# A nanobody against 6-carboxy-5,6,7,8-tetrahydropterin synthase

A tryptophan, set in a helix among small alanines, was the most distinctive residue of this site on the cyanobacterial enzyme 6-carboxy-5,6,7,8-tetrahydropterin synthase. Leucines and charged residues lay nearby. All structures and effects on binding were computed rather than measured, reflecting how a structure prediction model rated each interface.

Target sequence: MWIIYKEFSFEAAHQLPHHEGKCRRLHGHSFRGRVYVASDRLKTTGSETGMVMDFSVLKAHLDPLVKNHLDHYYLNDSLGLESPTSEAIAAWIFAKLEEAGVPGLHSVEVLETCTSAARYFSPRLSPLL

Starting nanobody: QVQLQESGGGLVQPGGSLRLSCAASGFAIYAYVMSWVRQAPGEGREWVSGINAISGATDYADSVKGRFTIARDNVKNTLYLLMDSLKSDDTAVYYCAKTDNATNYRDLRTFDSWGQGTQVTVSS

A model of the two together, with the target as the first chain:
Amino acid sequence: MWIIYKEFSFEAAHQLPHHEGKCRRLHGHSFRGRVYVASDRLKTTGSETGMVMDFSVLKAHLDPLVKNHLDHYYLNDSLGLESPTSEAIAAWIFAKLEEAGVPGLHSVEVLETCTSAARYFSPRLSPLL
Amino acid sequence: QVQLQESGGGLVQPGGSLRLSCAASGFAIYAYVMSWVRQAPGEGREWVSGINAISGATDYADSVKGRFTIARDNVKNTLYLLMDSLKSDDTAVYYCAKTDNATNYRDLRTFDSWGQGTQVTVSS
């Protein structure tokens, strides 16, 4: 089985209204994320031969989400989320990619720091790793 | 295309129970605030219950608290309303509705999509 990913980044503001500290106030972050796609087989024909899928296909699905909902937005409003934690943002991105019909969609990861991330897995796939 | 289709309504005696379903297509229900709204005969629409995007935090009108339970199945992409201890005052057409407004979801003007509705009739 193969897993591939495409990394993306965005600058955004959010509020976490249930937080006891400064995160309850409006504040900004530099976010990074990864979209993972898994497959038991590689393509055997065409320009994607030997791939799970072309990374440009993942990019084509990600770019509208980043441009229209994530980058330079206030996430509470742009995502329609009461508390856009890294976990909630990851799940939201996953839902949008699932709506778009991304084949083999496995998980979405949102990195809040270089050492911290939240990862949302497909409810139809086992989170093996 | 966004579509919402309610089912599970019917005639029931006071104190009875029903489960309403709302099958959604064209979007992932867990990414939006989903709600049930009802309209009694000759009345305006009344917000009944909602479930927040992602977190799944639930909210209820005072008139149904403790009797109704909202739930969603993200795999089947279906919203539910479990109605217990039904009263004649619960007689209405029940609609499921969708919004991306997490702040004002009790305000019916925020909803961007509505189902066709399912009739619930509570009578002896």
């Amino acid at each position: 089985m193969w897993i591939i990913y495409k990394e993306f980044s965005f600058e955004a503001a959010h509020q976490l209204p249930h937080h006891e500290g400064k995160c309850r106030r409006l504040h900004g972050h530099s976010f990074r994320g990864r979209v993972y796609v898994a497959s038991d087989r590689l393509k055997t024909t065409g320009s994607e031969t030997g791939m799970v899928m072309d990374f440009s296909v993942l990019k084509a699905h990600l770019d509208p989400l980043v441009k229209n909902h994530l980058d330079h937005y206030y996430l509470n409003d742009s995502l329609g989320l009461e508390s856009p934690t890294s976990e909630a943002i990851a799940a939201w991105i996953f839902a949008k990619l699932e709506e778009a019909g991304v084949p083999g969609l496995h998980s979405v990861e949102v990195l809040e720091t270089c050492t911290s991330a939240a990862r949302y897995f497909s409810p139809r796939l086992s989170p093996l790793l | 295309q966004v579509q919402l289709q309610e089912s599970g309504g019917g005639l029931v005696q006071p104190g009875g129970s029903l489960r309403l379903s709302c099958a959604a297509s064209g979007f992932a229900i867990y990414a939006y605030v989903m709600s049930w709204v009802r309209q009694a005969p000759g009345e305006g629409r009344e917000w009944v219950s909602g479930i927040n995007a992602i977190s799944g935090a639930t909210d209820y009108a005072d008139s149904v608290k403790g009797r109704f339970t909202i739930a969603r199945d993200n795999v089947k992409n279906t919203l539910y309303l479990l109605m217990d201890s039904l009263k004649s005052d619960d007689t209405a057409v029940y609609y499921c509705a969708k919004t991306d407004n997490a702040t004002n979801y009790r305000d019916l003007r925020t909803f961007d999509s509505w189902g066709q509705g399912t009739q619930v009739t509570v009578s002896s």

Numbering is sequential along each chain and follows no antibody scheme.

In the starting binder's CDR1, A28 rested against target E99 and hydrogen-bonded to it through the backbone. Binder Y30 lay on target A95, with hydrogen bonds to that residue's backbone and to E98, while binder Y32 hydrogen-bonded to target K96. In CDR2, N52 hydrogen-bonded to target E82, and I54 nestled against target L81, A88 and A91. From CDR3, A102 also met target L81.

## The three binding loops

The first design, D100Q/N101R, ranked worse than the start. Binder D100 had only grazed target D77 and G80, and N101 had no stable partner. The variant could not be placed with confidence, so the contacts left the loss unexplained.

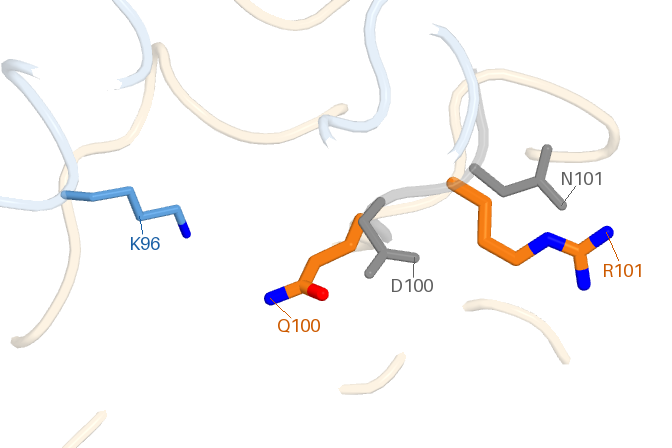
D100Q/N101R near target K96, with old side chains in gray, new ones in orange and target residues in blue. The close-ups each come from a single predicted structure, whose polar contacts are dashed; the description keeps to bonds found in a majority of the models.

A28R/I54V was predicted to weaken binding. Valine is a carbon shorter than isoleucine and may have covered target L81, A88 and A91 less well. Without a reliable pose, that effect could not be separated from the arrival of arginine beside target E99.

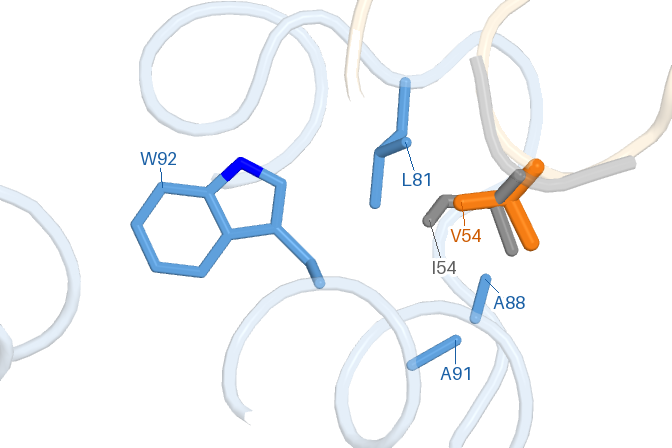
I54V with target L81, A88, A91 and W92.

A28E/Y32F came out behind the start in the prediction. Phenylalanine lacks the hydroxyl that tyrosine offered target K96, and glutamate brought negative charge toward target E98 and E99. Either could have hurt, although the variant's placement was uncertain.

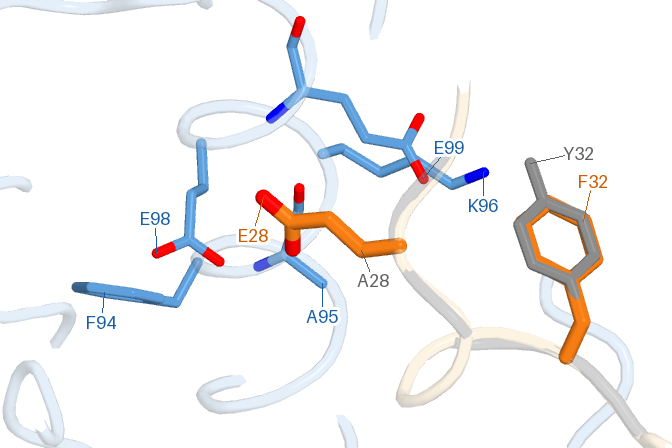
A28E/Y32F laid onto the earlier pose, with target A95, K96, E98 and E99.

Y30T/Y32R was inferior by the score. Threonine was probably too short to span target A95 and E98 as tyrosine had, and arginine put a positive charge where target K96 had found a hydrogen-bond partner. No dependable pose emerged to confirm either idea.

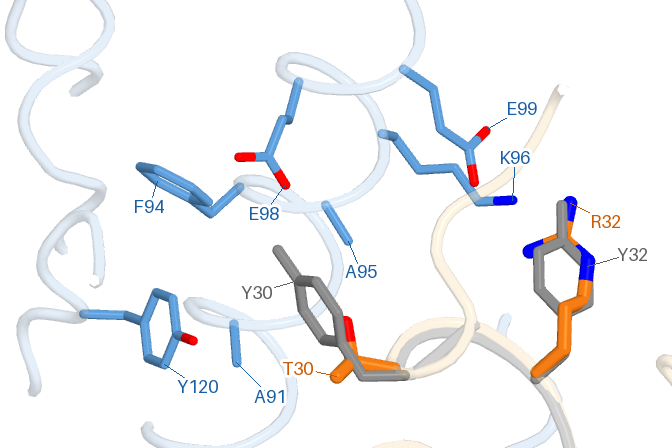
Y30T/Y32R superimposed on the earlier pose, with target A95, K96, E98 and their neighbours.

A31E/Y32D was expected to reduce affinity. Binder A31 had brushed target L79, W92 and A95, a nonpolar setting that would poorly accommodate a carboxylate. Aspartate at binder position 32 might attract target K96, but it has much less reach than tyrosine. The binding geometry remained unresolved.

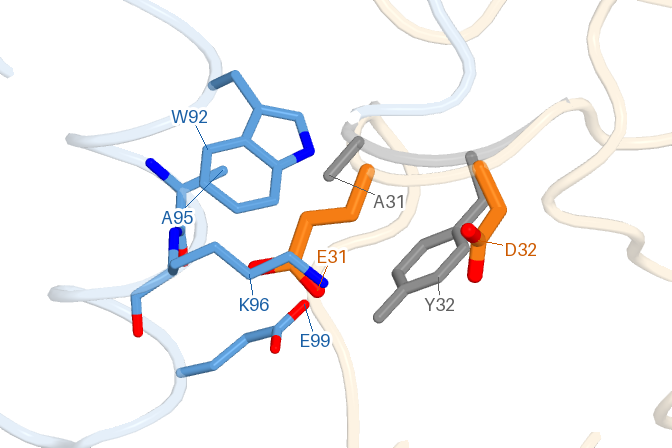
A31E/Y32D laid onto the earlier pose, with target W92, A95, K96 and E99.

With A53G/I54V, the binder ranked worse, leaving the start as the best design so far. Binder A53 had lightly touched target G80 and L81, beside the patch covered by I54. Trimming both side chains plausibly cost nonpolar contact and loosened CDR2, though the model settled on no convincing pose.

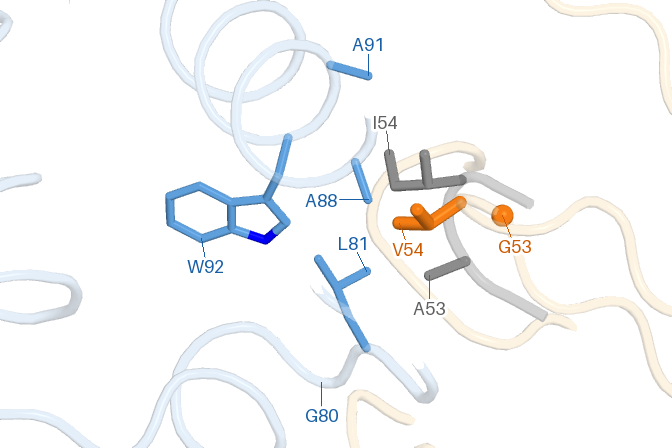
A53G/I54V superimposed on the earlier pose, with target G80, L81, A88, A91 and W92.

## The charged end of the target helix

A28R/D100Q was predicted to strengthen binding and became the best design so far. Binder R28 kept the backbone hydrogen bond to target E99, stretched along A95, E98 and E99, and formed a salt bridge with E98. Binder Q100 hydrogen-bonded to the backbone of target S78, and the edit removed a negative charge near target D77.

Either edit could have supplied the gain. Each had appeared earlier in a losing pair, which cast suspicion on the former partners, N101R and I54V, without isolating them.

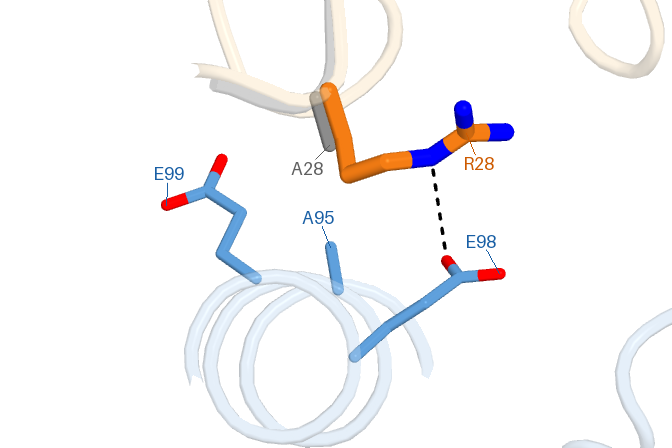
A28R with target A95, E98 and E99.

Added to that design, F27K/Y32H came out behind in the prediction. Binder K27 leaned on target E99, which phenylalanine had scarcely reached. However, H32 only skimmed target K96 and E99, and the hydrogen bond to K96 was gone. Losing the tyrosine's reach may have outweighed the new contact.

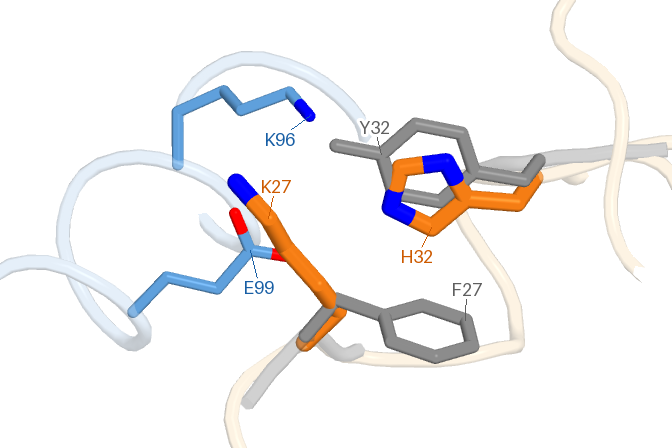
F27K/Y32H with target K96 and E99.

## The acidic residues around the target loop

A57R/T103R was superior by the score, and both edits were carried forward. Binder A57 and T103 had made only glancing contact with target E82 and D77, respectively. Now R57 formed a salt bridge with E82, and R103 with D77. Long, positive side chains apparently reached carboxylates that the short, neutral ones had left unused, though their separate contributions were unknown.

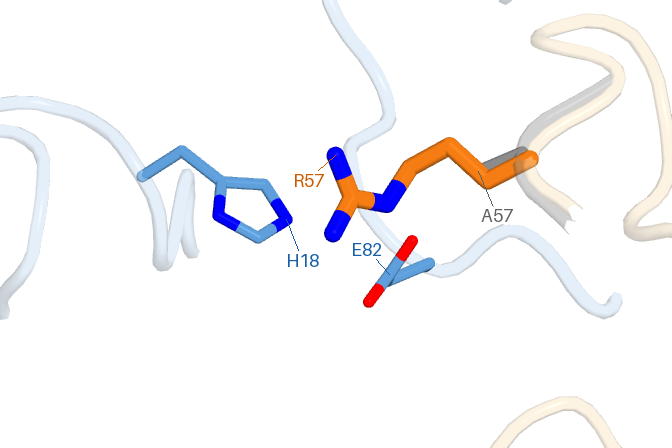
A57R with target H18 and E82.

## The face of the target helix

A31R/A53L ranked far worse than the best design so far. Binder A31 had sat at the edge of target W92 and A95, and A53 at the edge of target G80 and L81. The variant had no trustworthy pose, but crowding was a plausible cause. Light contact need not mean spare room, and since the design with glycine at position 53 had also lost, alanine may have been close to the size that fitted.

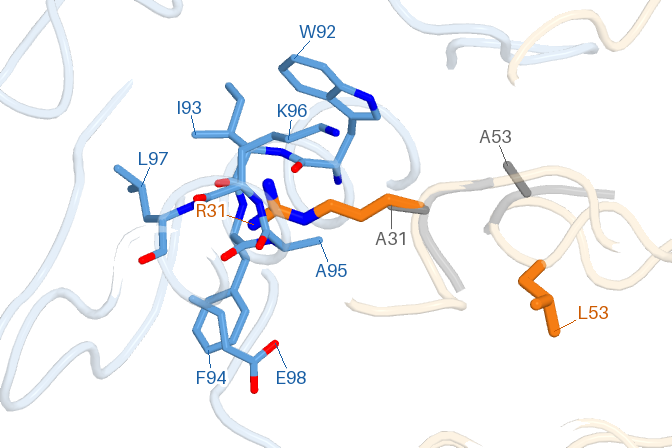
A31R/A53L laid onto the earlier pose, with the target stretch from W92 to E98.

R28N/Y30K was expected to reduce affinity. Binder N28 retained the backbone hydrogen bond to target E99 and hydrogen-bonded to E98 and the backbone of A95, but the salt bridge disappeared. Binder K30 still lay against target A95, while its hydrogen bond went to Y120 instead of E98. The new polar contacts seemingly failed to replace what arginine and tyrosine had provided around E98.

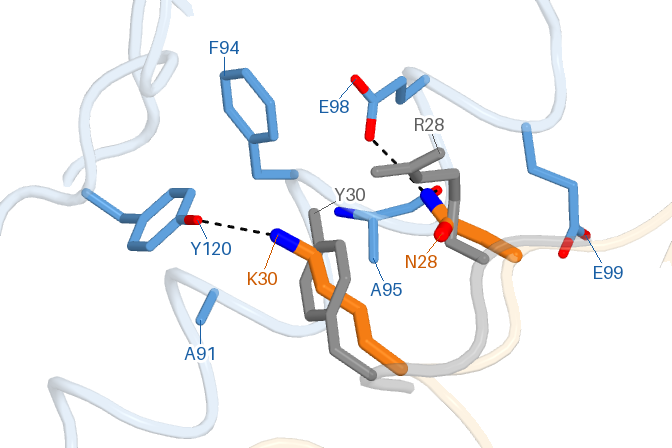
R28N/Y30K with target A95, E98, E99 and Y120.

I54W/R103K fell far behind in the prediction. Binder I54 had fitted against target L81, A88 and A91, where an indole ring may have been too bulky. Lysine preserved the charge at binder position 103, but with no credible pose, it was unclear whether the salt bridge to target D77 survived.

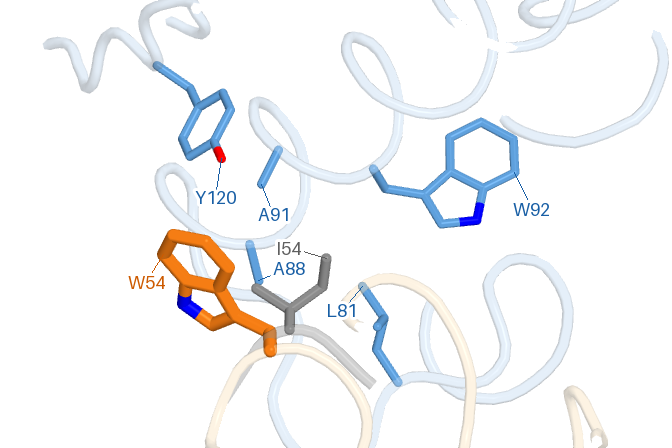
I54W with target L81, A88, A91, W92 and Y120.

## The target loop and the adjoining helix

V33I/N52L was expected to enhance affinity and became the best design so far. Binder I33 just reached target G80, whereas valine had made no lasting contact. Binder L52 lay against target E82 in place of asparagine's hydrogen bond. With binder R57 available to pair with that carboxylate, nonpolar contact may have been more useful here, although I33 could also have helped by supporting the binder's loops.

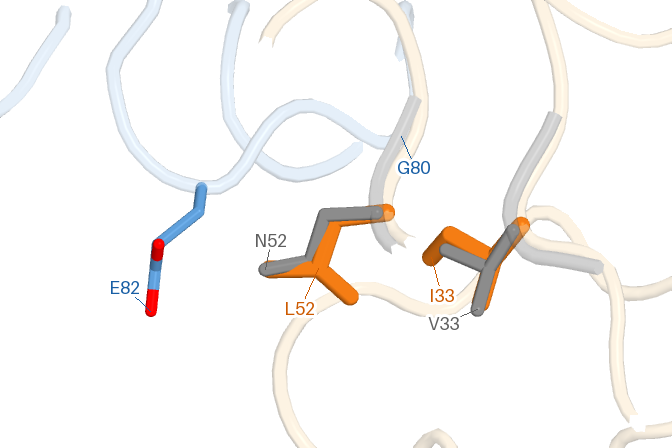
V33I/N52L with target G80 and E82.

I54L/R103S was predicted to weaken binding greatly. In the best design so far, I54 contacted target W92 as well as L81, A88 and A91; leucine kept the others but lost W92. Binder S103 hardly reached target D77, and the salt bridge was lost. Both the altered branching and the missing charge could have contributed.

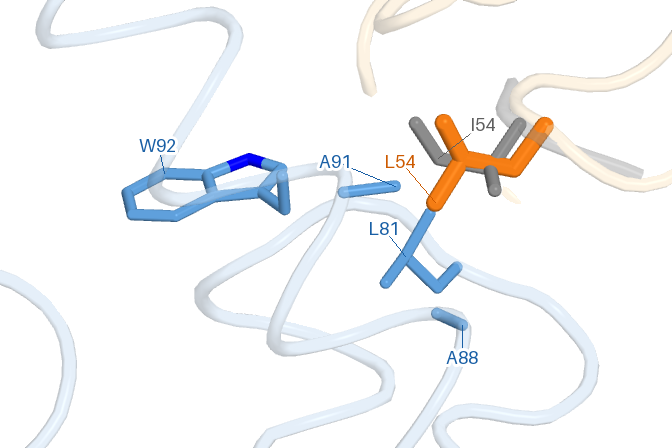
I54L with target L81, A88, A91 and W92.

F27I/Y30R ranked about level with the best design so far and was not kept. Binder I27, like phenylalanine, only grazed target E99. Binder R30 stayed on target A95 and replaced the hydrogen bond to E98 with a salt bridge, while binder Y32 gained packing and a hydrogen bond with target E99. These added contacts brought no clear predicted benefit, for reasons the structure did not reveal.

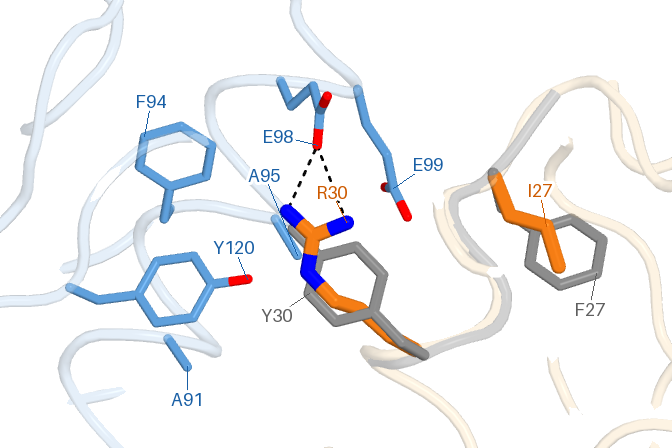
F27I/Y30R with target A95, E98, E99 and nearby residues.

## The whole interface

The best design overall carried A28R/V33I/N52L/A57R/D100Q/T103R. It ranked far better than the start, and its interface was predicted with moderate confidence.

Final nanobody: QVQLQESGGGLVQPGGSLRLSCAASGFRIYAYIMSWVRQAPGEGREWVSGILAISGRTDYADSVKGRFTIARDNVKNTLYLLMDSLKSDDTAVYYCAKTQNARNYRDLRTFDSWGQGTQVTVSS

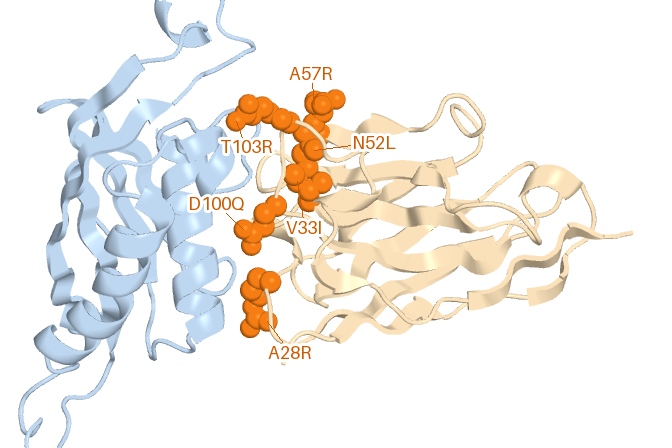
The final complex, with the target in pale blue, the binder in pale orange and side chains that differ from the start as orange spheres.

The predictions favored a compact nonpolar centre bordered by long, positive side chains. At the centre, binder I54 met target L81, A88, A91 and W92, with binder A102 against target G80 and L81 and binder L52 against target E82. Around it, arginines at binder positions 28, 57 and 103 paired with target E98, E82 and D77, respectively. Tyrosine at binder position 32 reached target K96, and position 30 suited a side chain able to cover target A95 while bonding to E98, as tyrosine and arginine did.

Because edits came in pairs, the individual liabilities remained inferences. The predictions disfavored designs that resized or reshaped binder I54, replaced Y32 or the alanines at 31 and 53, put an acid at 28, or gave up the salt bridges to target E98 and D77.